# Varying a helical minibinder against a MarR-type protein

The surface covered by this minibinder was built mostly from helices, with nonpolar and aromatic side chains at its center, a positively charged loop to one side and several acidic residues around the edges. It belonged to an HTH MarR-type domain-containing protein from Oscillospiraceae.

Target sequence: MRHDDSRRLGPTLGWAAQMARCAMDARVSCYDVTPVQTHVLMYLHQHGGRVPQRELTEFMRAKPSTVNGILDRMEEKGLVRRTVSDTDARQRLITLTDKGRERQTRFTESFLASEEAMVRGFSAEERETLLRLLDRIVENLKEELHT

The binder had 93 residues and met the target mainly through its second and third helices.

Starting binder: SEPFFKIHRAVKEINLNLTEESEKKLKELEKELQKVFNESTEQAFRELDESGDDSDEAVKELNRKVEDAFYDFYVIKALIQKVLKKVEEKKKQ

Nothing was tested at the bench, so all structures and binding effects here are model predictions. In each round, a script made one or more swaps in the working design, meaning the best variant up to that point.

## Round 1: R9K

On the binder's first helix, R9 formed a salt bridge with the target's E139. Swapping it for lysine left predicted binding about the same, and arginine stayed. K9 held no lasting contact with the target, which suggested that the bridge contributed little.

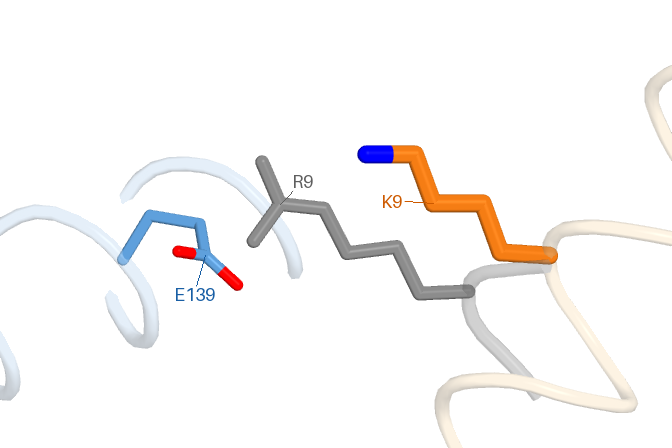
R9K near the target's E139, with the old side chain in gray, the new one in orange and target residues in blue. Here and below, any dashes link polar atoms that lie close in one sampled model; the text follows the consensus of the predictions, so the two can differ.

## Round 2: V75L

V75, on the third helix, rested against the target's E115 and was enlarged to leucine. The variant performed comparably in silico and was set aside. L75 reached the target's L112 as well, but the binder's Y71 stopped packing against E115, perhaps an even trade.

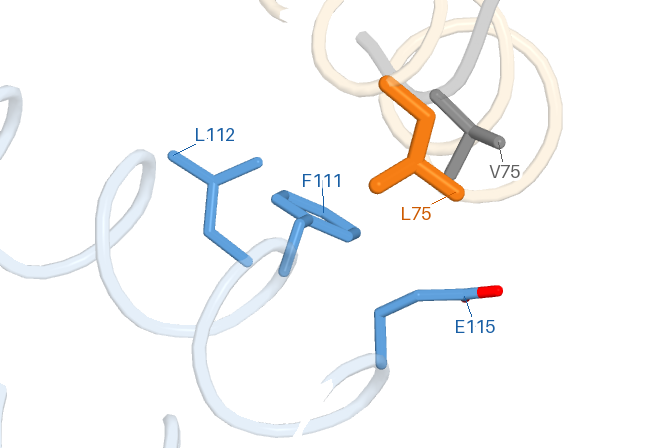
V75L beside the target's F111, L112 and E115.

## Round 3: F70M

Methionine replaced F70, a third-helix residue seated among the target's T38, H39, M42, F107 and F111. The swap was predicted to stabilize the complex greatly, and it entered the working design. M70 kept T38, F107 and F111, gave up H39 and M42, and reached P35. A slim, flexible chain probably suited this largely nonpolar pocket better than a rigid ring.

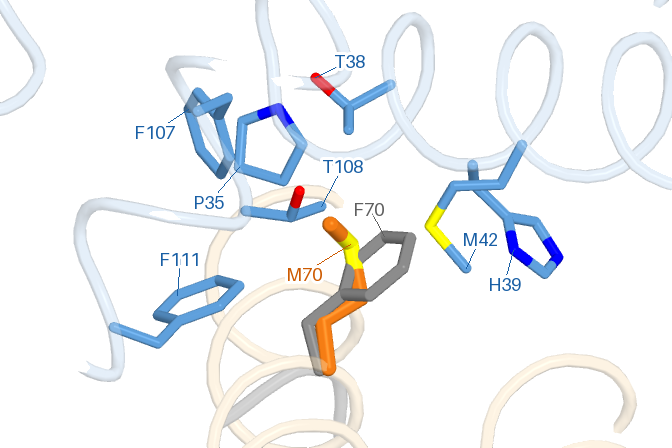
F70M among the target's P35, T38, H39, M42, F107 and F111.

## Round 4: E2L

Near the start of the first helix, E2 paired with the target's K142 before being swapped for leucine. Predicted binding hardly moved, and the swap was dropped. L2 found no regular partner, so this peripheral salt bridge appeared dispensable.

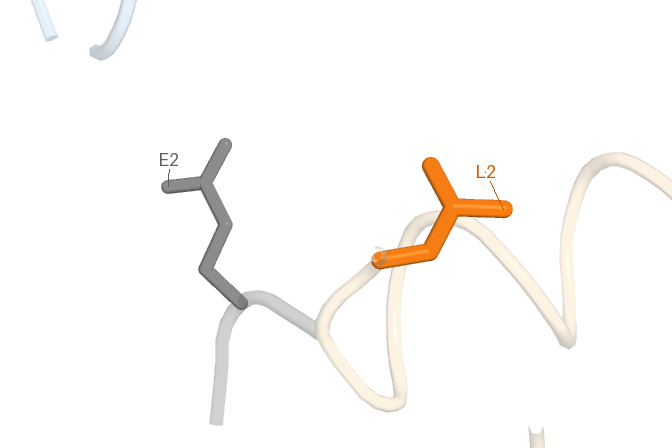
E2L, with the old binder overlaid on the new pose.

## Round 5: E42Q

E42, on the second helix, lay against the target's loop residue R61 and became glutamine. This variant was predicted to bind better and was carried forward. Q42 stayed against R61 and added a hydrogen bond to the backbone of the target's F59. The likely advantage was that an amide can donate a hydrogen bond, which a charged glutamate cannot.

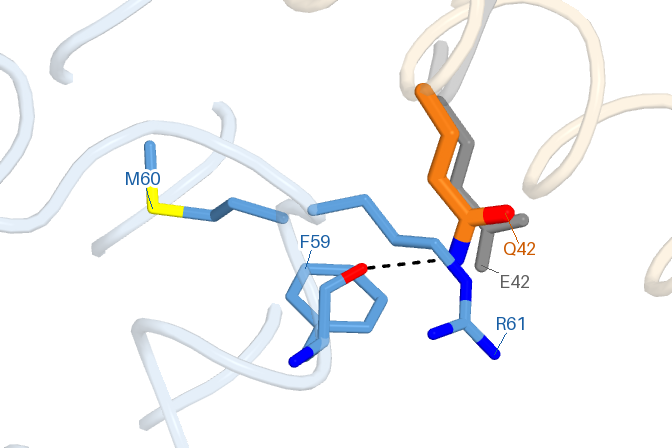
E42Q beside the target's F59, M60 and R61.

## Round 6: E2Q/D49I

Glutamine replaced E2, the partner of the target's K142. Isoleucine replaced second-helix D49, which hydrogen-bonded to the target's T66 and the backbone of K63. The pair underperformed in silico and was discarded. Q2 only grazed K142, while I49 lay against A62 and K63 without those hydrogen bonds. Since losing E2 had been tolerated earlier, D49I was the likelier cause.

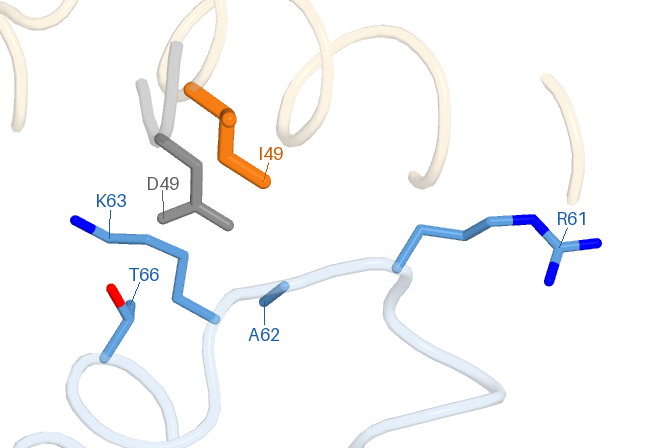
D49I at the target's A62, K63 and T66.

## Round 7: N63Y

Third-helix N63 sat against the target's P35 and V36, hydrogen-bonding to T34 and the V36 backbone. Tyrosine in its place was predicted to destabilize the complex, so asparagine remained. Y63 touched the same residues without the hydrogen bonds, and the binder's D49 lost its bond to the target's T66. The site seemed to suit a small polar group.

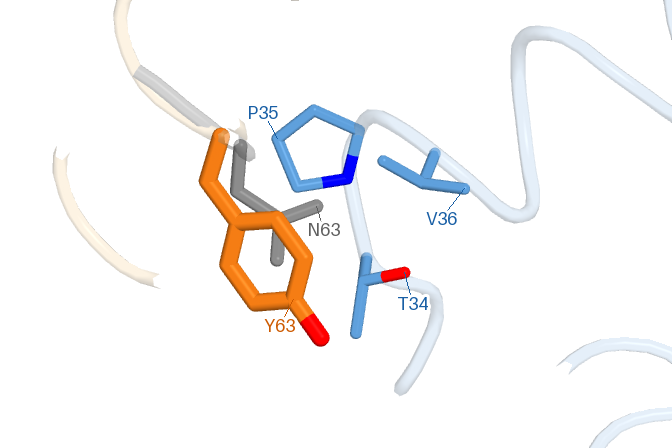
N63Y against the target's T34, P35 and V36.

## Round 8: M70L

The binder's M70, by now touching the target's P35, T38, H39, M42 and F111, was swapped for leucine. The two were roughly level in silico, and methionine stayed. L70 retained only P35, T38 and F111, which suggested that a nonaromatic, hydrophobic chain mattered more here than methionine's particular reach.

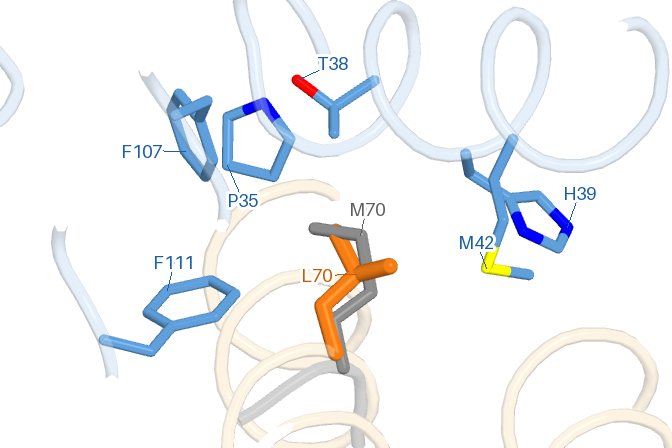
M70L among the target's P35, T38, H39, M42 and F111.

## Round 9: T41H/D68M

Second-helix T41, which touched the target's H39, became histidine. Third-helix D68, salt-bridged to the target's R21, became methionine. The variant was predicted to bind far worse and was rejected. H41 hydrogen-bonded to H39, but the binder's F45 and V66 lost touch with that residue, and M68 had no lasting partner. Crowding around H39, the missing bridge or both could have been responsible.

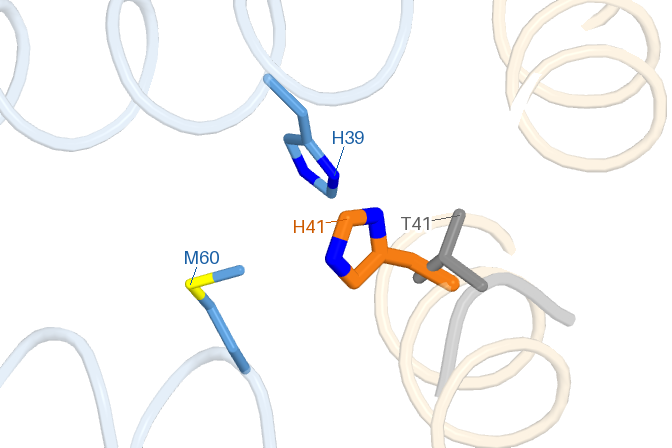
T41H near the target's H39 and M60.

## Round 10: Y71K/A78L

On the third helix, lysine replaced Y71, which touched the target's F111 and hydrogen-bonded to E115, and leucine replaced A78, next to the target's L112. Together they were predicted to destabilize the complex, and neither was kept. L78 still met L112. K71 touched the target's M24 and F111 but lost E115 and brought a positive charge near R21, a plausible cost that was not tested separately.

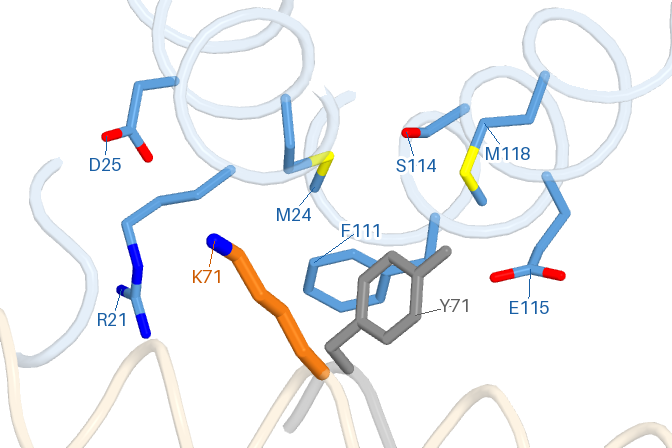
Y71K among the target's R21, M24, F111 and E115.

## Round 11: F5Y/F37Y

Two binder phenylalanines became tyrosines: first-helix F5, lying on the target's D135 and V138, and second-helix F37, against its H39. The result outperformed the working design in silico and took its place. Both rings kept their partners, while Y5 gained a hydrogen bond to the target's E139, and Y37 bonded to H39 and touched M42. The hydroxyls probably helped by adding polar contacts without sacrificing packing, though their separate shares were unknown.

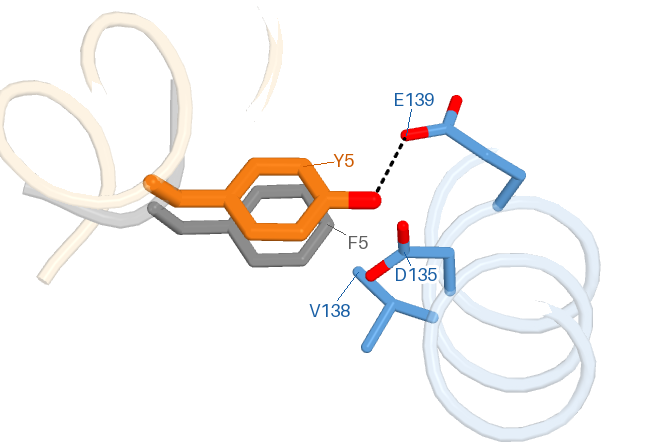
F5Y beside the target's D135, V138 and E139.

## Round 12: D49L/V75A

The binder's D49, bonded to the target's K63 backbone and T66, became leucine, while V75, against the target's E115, shrank to alanine. This combination was predicted to bind worse and went no further. L49 touched K63 without hydrogen bonding, and A75 merely brushed the target's L112. The result fit a need for polar bonds at position 49, although lost packing at 75 may have contributed.

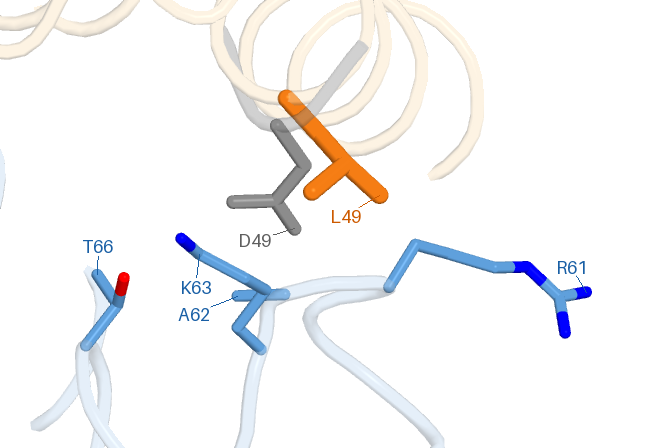
D49L at the target's A62, K63 and T66.

## Round 13: K12R

First-helix K12, salt-bridged to the target's D135, was swapped for arginine. The predicted stability of the complex was essentially unchanged, so lysine stayed. R12 preserved the bridge and reached the target's L131, an extra contact that apparently added little.

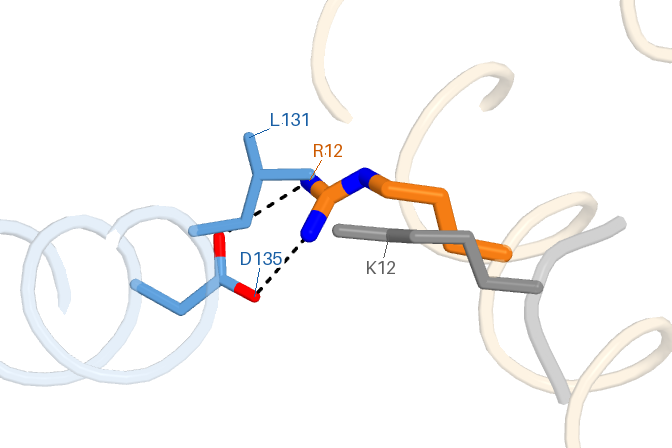
K12R near the target's L131 and D135.

## Round 14: R9S

The binder's R9, still paired with the target's E139, was shortened to serine. In silico the variant roughly matched the working design, which was retained. S9 made no persistent contact, again implying that this bridge was optional.

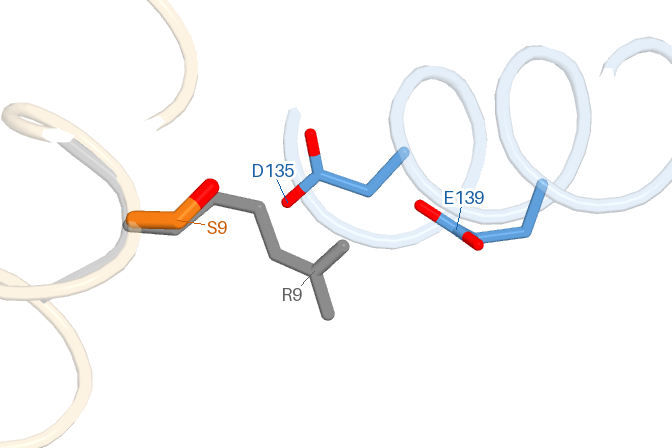
R9S near the target's D135 and E139.

## Round 15: R9P/N63I

Proline replaced R9, the partner of the target's E139, and isoleucine replaced N63, which bonded to the target's T34 and V36 backbone. The variant underperformed severely in silico and was discarded. It could not be placed reliably on the target, so no contacts could explain the result. Proline may have disrupted the first helix, and isoleucine's side chain could not have supplied asparagine's hydrogen bonds.

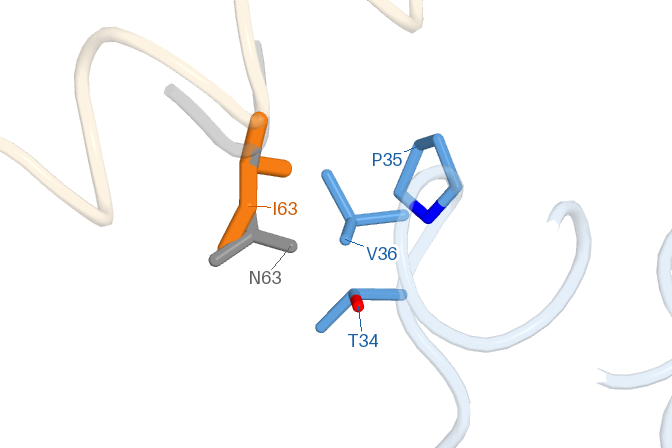
N63I with the target's T34, P35 and V36.

## Round 16: F45Y

Tyrosine was tried at second-helix F45, which nestled among the target's V36, H39, M60, A62 and I70. Predicted binding was little changed, and phenylalanine stayed. Y45 lost I70 and hydrogen-bonded to H39, while the binder's Y37 lost its own bond to H39. The new hydroxyl may simply have taken over an existing role.

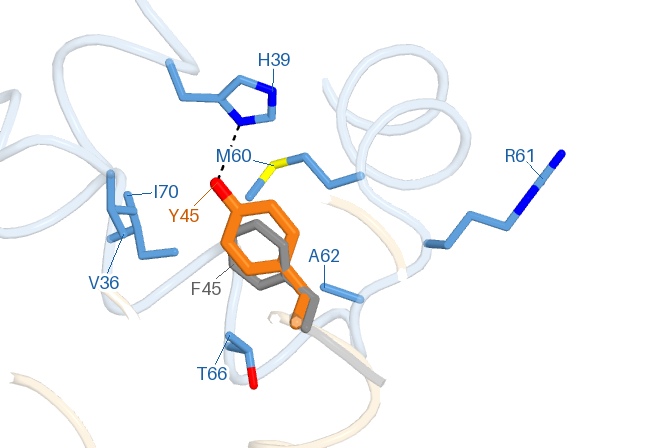
F45Y among the target's V36, H39, M60, A62 and I70.

## Round 17: Y5I/V75E

The binder's Y5, which lay on the target's D135 and V138 and bonded to E139, became isoleucine. V75, beside the target's E115, became glutamate. These swaps were predicted to destabilize the complex sharply and were dropped. I5 disengaged, and the binder's R9 and K12 lost their salt bridges, while E75 put a negative charge next to E115. A loosened first helix and charge repulsion were both plausible causes.

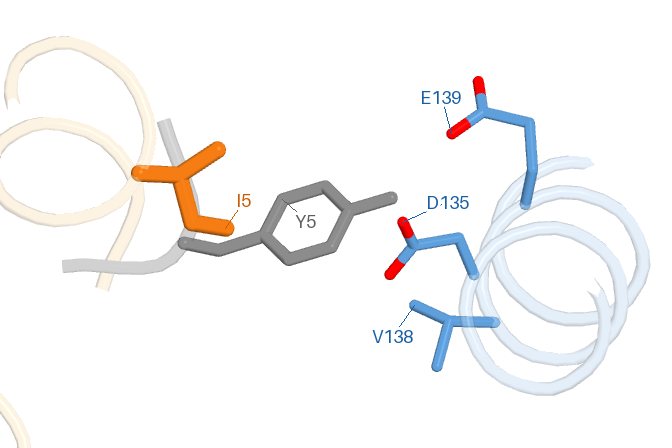
Y5I near the target's D135, V138 and E139.

## Round 18: D68Y/Y74I

On the third helix, tyrosine replaced D68, the partner of the target's R21. Isoleucine replaced Y74, which touched the target's M42, T108 and F111 and bonded to Q104. The pair came out about even in silico and was not adopted. Y68 leaned against R21, and I74 met T108, F111 and L112. New packing may have offset the lost polar contacts.

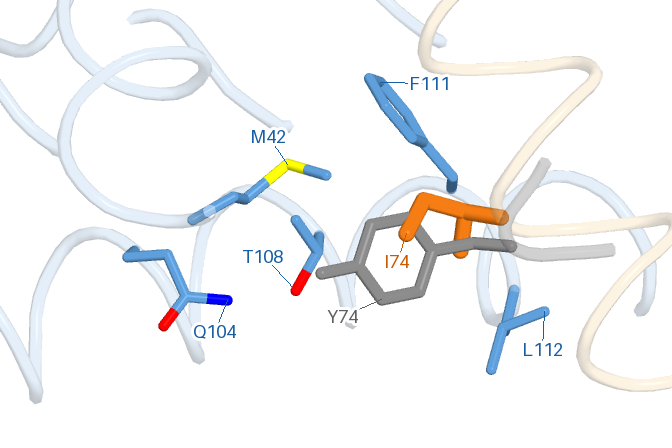
Y74I among the target's M42, Q104, T108, F111 and L112.

## Round 19: Q42R

The binder's Q42, against the target's R61 and bonded to the F59 backbone, became arginine. It was predicted to bind about equally well, and glutamine stayed. R42 kept both contacts despite the like charge of R61, supporting the idea that hydrogen bond donation mattered more here than charge.

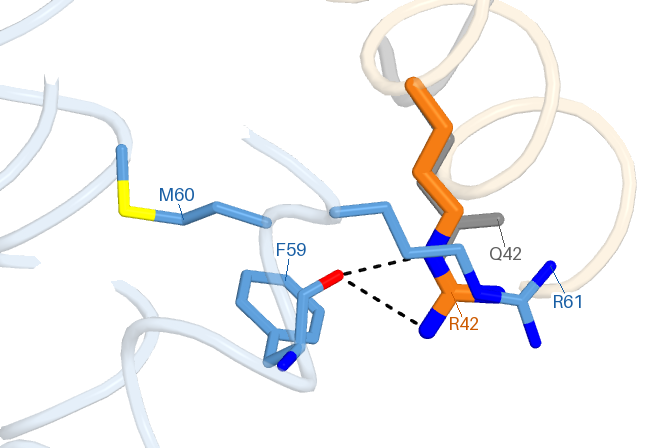
Q42R beside the target's F59, M60 and R61.

## The final design: F5Y/F37Y/E42Q/F70M

The best design overall combined the swaps from rounds 3, 5 and 11. It was predicted to bind far better than the start, with a confidently modelled interface.

Final binder: SEPFYKIHRAVKEINLNLTEESEKKLKELEKELQKVYNESTQQAFRELDESGDDSDEAVKELNRKVEDAMYDFYVIKALIQKVLKKVEEKKKQ

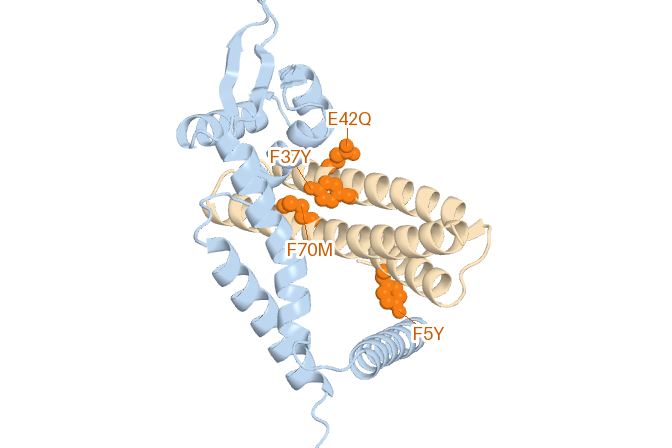
The whole final complex, with the target in pale blue, the binder in pale orange and the side chains changed from the start as orange spheres.

## What this target wants from a binder

The predictions favored a nonpolar core carried by the binder's second and third helices. Position 70 did best with methionine or leucine, in place of phenylalanine, against the target's P35, T38 and F111. Position 45 accepted either phenylalanine or tyrosine against the target's V36 and M60.

Around that core, they favored hydrogen bonds, notably to the target's backbone: asparagine at 63 for T34 and V36, aspartate at 49 for K63 and T66, and a donor such as glutamine at 42 for F59. Tyrosines at 5 and 37 were favored as a pair, and the binder's Y71 remained against the target's F111 and E115. The salt bridges from binder positions 2 and 9 appeared optional.

The predictions argued against a bulky ring at 63. Other warnings came only from paired swaps and were less certain: nonpolar residues at 49, histidine at 41 with methionine at 68, isoleucine at 5, proline within the first helix, and like charges at 71 and 75 facing the target's R21 and E115.